Biochemist: The target is the NodB homology domain of Staphylococcus aureus poly-beta-1,6-N-acetyl-D-glucosamine N-deacetylase: RSVWINFDDMDETIYENAYPILKKYKIPATGFIITGHVGEENFHNLDMISKKELKEMYKTGLWEFETHTHDLHNLSKNNKSKLMKASEATIIKDLNKSEKYLTKNFKKSQKTIAYPYGLMNDDKLPVIKKAGLKYGFSLEEKAVTPNSNDYYIPRILISDDAFEHLIKRWDGFHEKD

The starting design is a 63-residue minibinder: MKLFLSLEELKKILEAGKKGESYNGYSPDSPIYILVFSSKSKNIEKNLEKYLKENIEEEKKEQ

Where does it sit?

Structural biologist: Its strand pairs with the target backbone along Ser2 to Asn6 and Ile156 to Ile158. Its first helix lies by target Trp4 and Tyr135, its second by target Ile21, Tyr25 and Phe163. All structures and outcomes here are computed predictions, so real binding may differ.

Biochemist: Is S41T a neutral replacement?

Structural biologist: Binder Ser41, in a loop, only grazes target Asp160. The replacement is predicted to be slightly beneficial. Threonine hydrogen-bonds to the backbone of target Ile158 and rests against that residue, perhaps helped by its extra methyl. This variant becomes the parent, our reference until another outranks it.

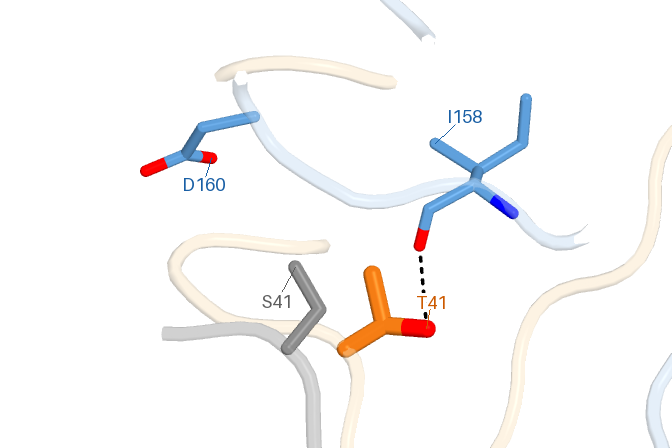
S41T near target Ile158 and Asp160, with the old side chain gray, the new one orange and target residues blue. Dashes in these pictures mark polar contacts in a single prediction; the text counts only contacts that most of the models share.

Biochemist: In which direction does L52I push binding?

Structural biologist: Leu52, in the binder's second helix, touches target Tyr25 and Ile27. Predicted binding stays put. Isoleucine keeps both contacts, so either hydrophobic shape seems to fit.

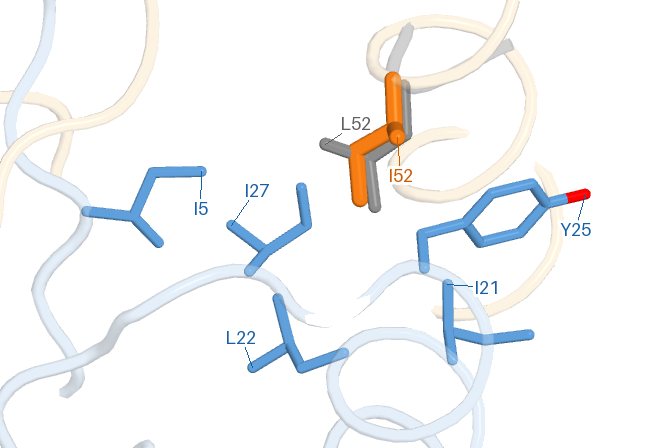
L52I beside target Tyr25 and Ile27.

Biochemist: How would binding shift with Y33F?

Structural biologist: Tyr33, on the binder's strand, contacts target Arg1, Ala143, Ile156 and Trp170. No shift is expected. Phenylalanine keeps the backbone pairing and most of the packing, adding target Lys142 and Phe173, so the hydroxyl looks dispensable.

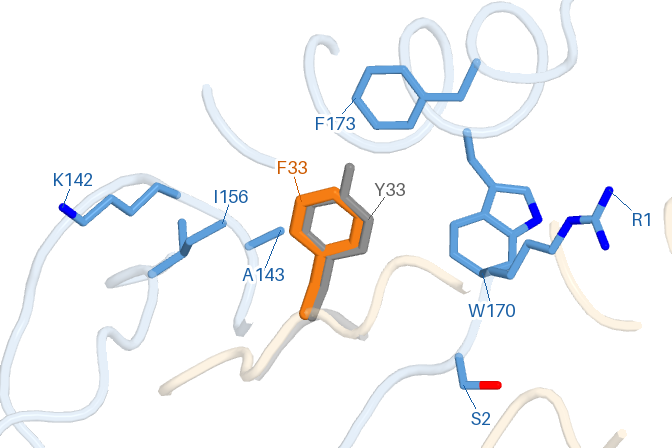
Y33F among target Ala143, Ile156, Trp170 and Phe173.

Biochemist: Is binding preserved, improved or reduced following V36P?

Structural biologist: Binder Val36 pairs with the backbone of target Ile156 and Ile158, and nestles among Asn6, Asp8, Leu139, Arg155 and Leu157. Predicted binding is greatly reduced. Proline loses the hydrogen bond to target Ile156 and the contacts with Asn6, Asp8 and Leu139. Its lack of an amide hydrogen and its rigid ring probably disrupt strand pairing.

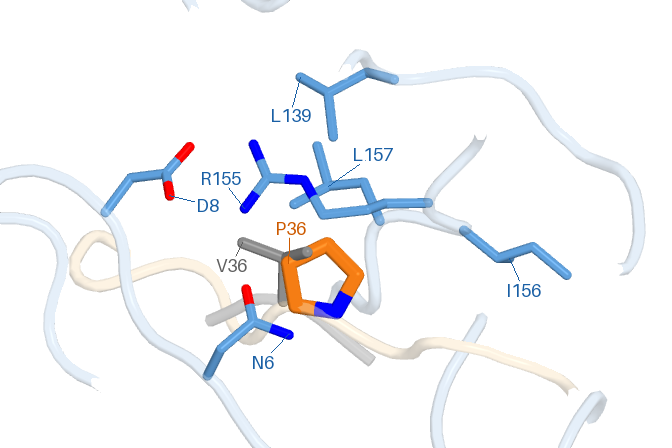
V36P among target Asn6, Asp8, Ile156 and Leu157.

Biochemist: Is I56F worth making?

Structural biologist: Ile56, in the binder's second helix, leans on target Tyr25. No change in binding is expected. Phenylalanine only brushes that ring, suggesting the contact matters little.

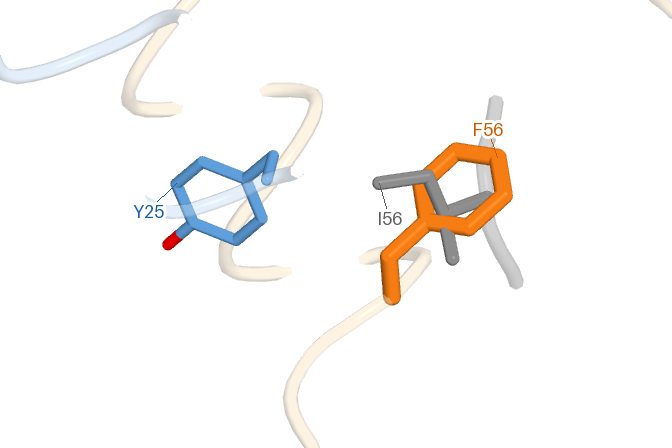
I56F beside target Tyr25, with the old binder superimposed on the new pose.

Biochemist: True or false: I34A weakens binding.

Structural biologist: Ile34, on the binder's strand, contacts target Trp4, Phe137, Val144 and Arg155. False: predicted binding strengthens. Alanine retains target Trp4 and Arg155 and the backbone bond to Ile156. Having fewer contacts doesn't explain a gain, but a small side chain may let the strand settle more comfortably. This becomes the parent.

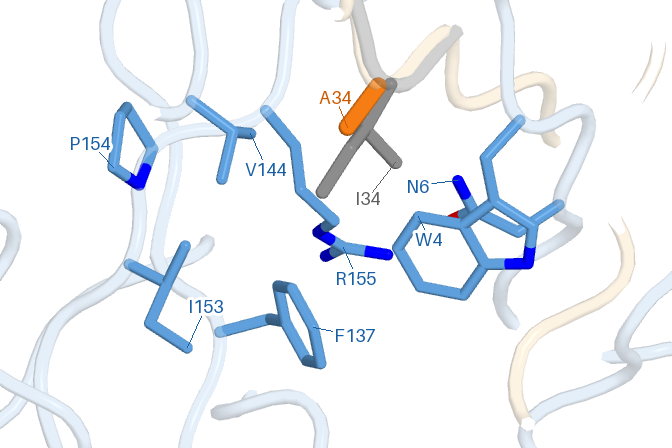
I34A among target Trp4, Phe137, Val144 and Arg155.

Biochemist: Is K42R neutral for binding?

Structural biologist: Binder Lys42, in a loop, lies against target Asp160. Yes, the prediction is neutral. Arginine offers the same charge and keeps that contact.

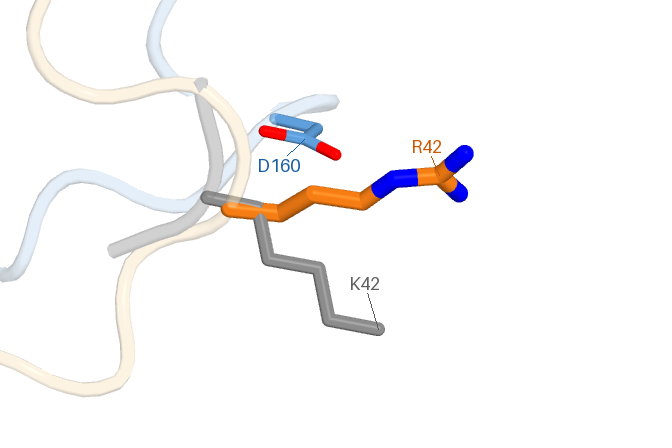
K42R beside target Asp160.

Biochemist: Which way does E8K+L14Y+N47F push binding?

Structural biologist: In the binder's first helix, Glu8 sits near target Glu64 and forms a salt bridge with Lys108, while Leu14 touches target Val144, Thr145 and Pro146. Binder Asn47, in the second helix, meets target Phe163. Predicted binding moves slightly upward, making this variant the parent.

Binder Tyr14 reaches further, to target Tyr135 and Ile153, and hydrogen-bonds to Asp150 and the Ser148 backbone. Binder Lys8 keeps a backbone bond to target Glu64 but faces a like charge in Lys108, and binder Phe47 stays against target Phe163. The tyrosine is a plausible contributor, but this variant cannot separate the three.

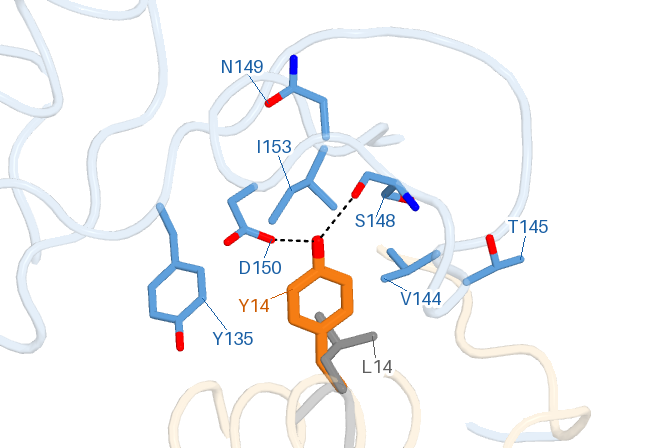
L14Y among target Tyr135, Ser148, Asp150 and Ile153.

Biochemist: How would binding respond to Y51F?

Structural biologist: Tyr51, in the binder's second helix, rests on target Phe163 and Ile167. Binding is predicted to strengthen slightly, and this becomes the parent. Phenylalanine only skims target Val3 and Ile5, so its contacts don't explain the gain.

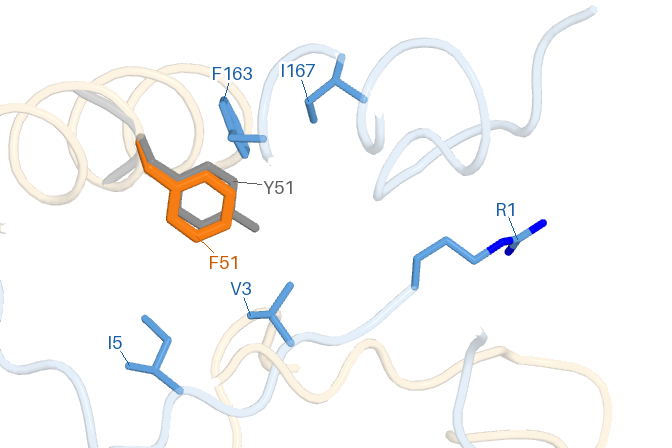
Y51F near target Val3, Ile5, Phe163 and Ile167.

Biochemist: Does Y14I preserve, improve or reduce binding?

Structural biologist: Binder Tyr14 spreads along the target loop from Val144 to Ile153. Modelled binding is reduced. Isoleucine reaches only target Val144 and loses the hydrogen bonds, suggesting that tyrosine's reach and hydroxyl suit this loop.

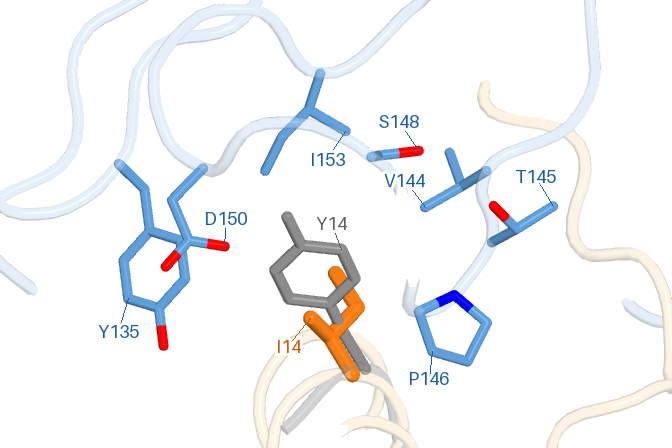
Y14I near target Val144, Ser148 and Asp150.

Biochemist: Would A34T be worthwhile?

Structural biologist: Binder Ala34 sits against target Trp4 and Arg155. Probably not; binding is predicted to fall. Threonine keeps those contacts and even hydrogen-bonds to the backbone of target Pro154. Like isoleucine, though, it branches close to the backbone and may crowd the site.

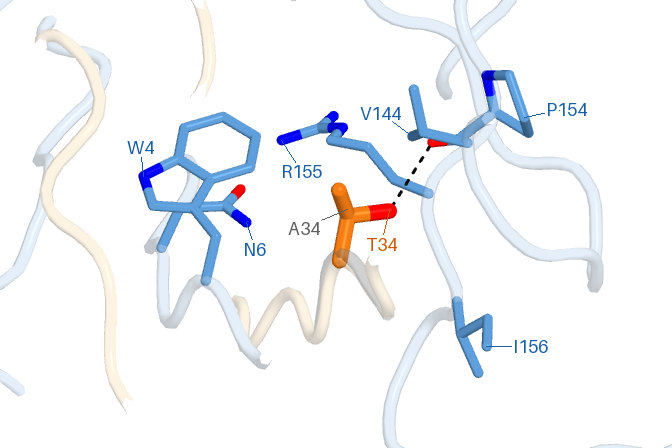
A34T among target Trp4, Pro154 and Arg155.

Biochemist: True or false: E49K makes a weaker binder.

Structural biologist: Glu49, in the binder's second helix, forms a salt bridge with target Lys24 and a hydrogen bond with Tyr25. False: predicted binding barely shifts. Lysine trades both for contact with target Ile21, so those polar links appear nonessential.

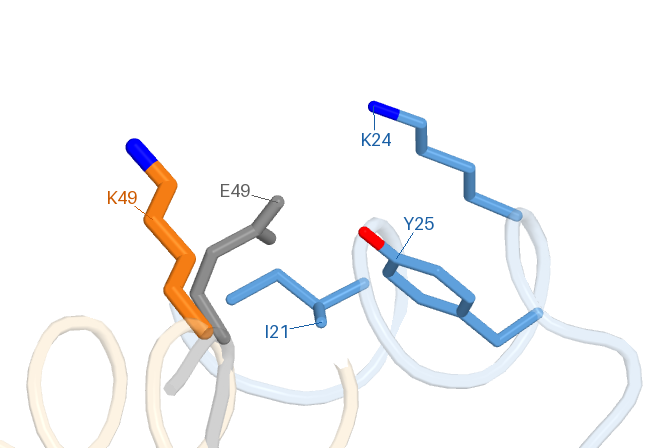
E49K beside target Ile21, Lys24 and Tyr25.

Biochemist: Is E54K a neutral change?

Structural biologist: Binder Glu54, further along that helix, has no lasting target contact. Yes, it is predicted to be neutral. Lysine reaches target Trp170, apparently to little effect.

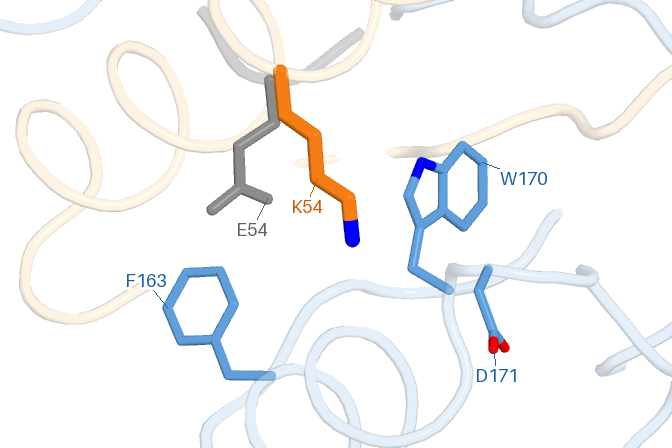
E54K near target Phe163, Trp170 and Asp171.

Biochemist: Where does K50T push binding?

Structural biologist: Binder Lys50, on the same helix, has no consistent partner on the target. Computed binding stays level. Threonine finds no partner either, which probably explains it.

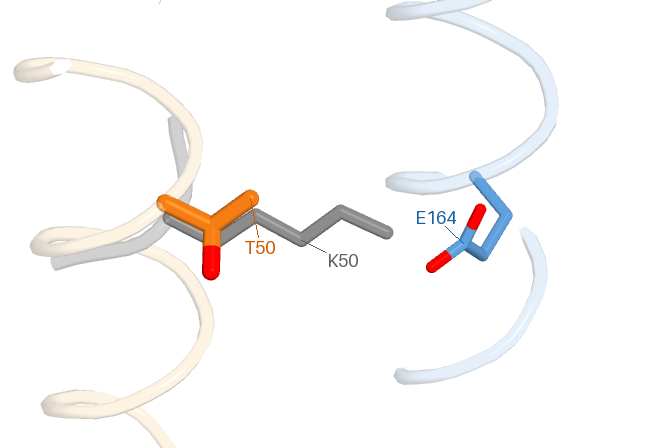
K50T near target Glu164.

Biochemist: How would binding shift with E49Y?

Structural biologist: The parent still has Glu49, engaging target Lys24 and Tyr25. Binding is expected to weaken. Tyrosine makes only glancing contact with target Ile21 and Tyr25. Lost polar links alone can't explain this, since lysine loses them too; the bulky ring may fit poorly.

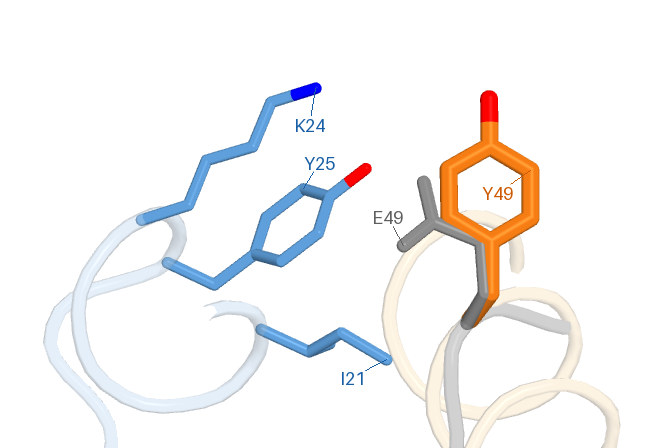
E49Y beside target Ile21, Lys24 and Tyr25.

Biochemist: Is binding preserved, improved or reduced after A34Y?

Structural biologist: The parent's Ala34 touches target Trp4 and Arg155. Predicted binding is reduced. Tyrosine adds target Phe137, Val144 and Ile153, but binder Tyr14 loses its packing against target Thr145, Pro146 and Ser148. Bulk here may displace that neighbor.

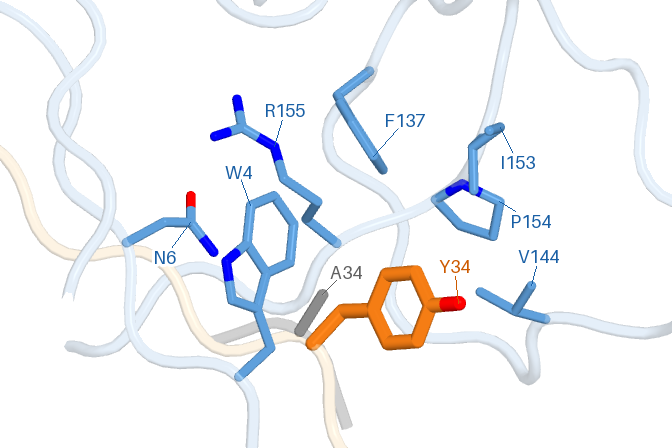
A34Y among target Trp4, Phe137, Val144 and Ile153.

Biochemist: What about L5V+F37D+E49L, is it worth it?

Structural biologist: Binder Leu5, in a loop, touches target Ser2 and pairs with Val3. Phe37, on the binder's strand, lies among target Ile5, Phe7 and Ile158, and binder Glu49 engages target Lys24 and Tyr25. Probably not; a fall in binding is predicted.

The valine adds target Trp4, the aspartate keeps its backbone pairing but loses target Ile5, and the leucine scarcely reaches target Tyr25. Placing a charge among hydrophobic residues is a plausible cost, though no replacement is isolated.

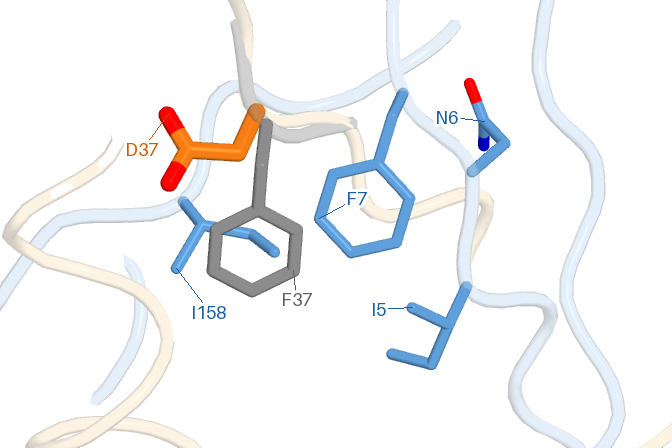
F37D among target Ile5, Asn6, Phe7 and Ile158.

Biochemist: Which variant is best overall?

Structural biologist: The one carrying E8K+L14Y+I34A+S41T+N47F+Y51F. Its predicted binding is far better than the start's, and its interface is modelled with confidence.

Its sequence is: MKLFLSLKELKKIYEAGKKGESYNGYSPDSPIYALVFSSKTKNIEKFLEKFLKENIEEEKKEQ

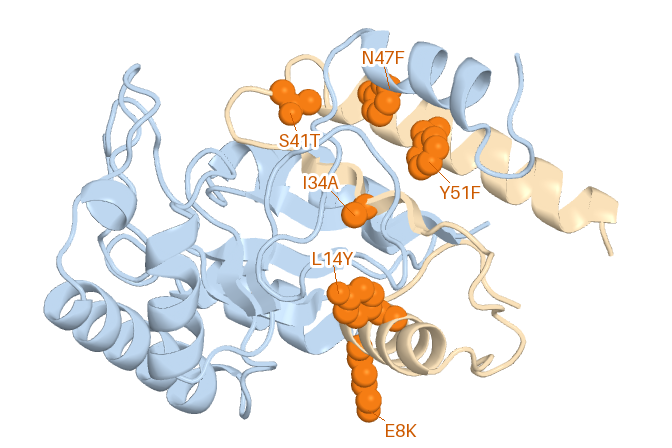
The final complex, with the target pale blue, the binder pale orange and side chains that differ from the start as orange spheres.

Biochemist: So what does this target want from a binder?

Structural biologist: The predictions favor a strand, binder positions 33 to 37, paired with the target on both edges. Along it they favor alanine at 34 and valine over proline at 36, and probably a hydrophobic residue at 37. Beyond the strand, they favor tyrosine at 14, reaching target Ser148 and Asp150, and more mildly threonine at 41 and phenylalanine at 51. Binder positions 33, 42, 50, 52, 54 and 56 tolerate the replacements described.

They argue against interrupting the strand's backbone hydrogen bonds, putting a branched or bulky side chain at 34, shortening 14 to isoleucine, or placing tyrosine at 49.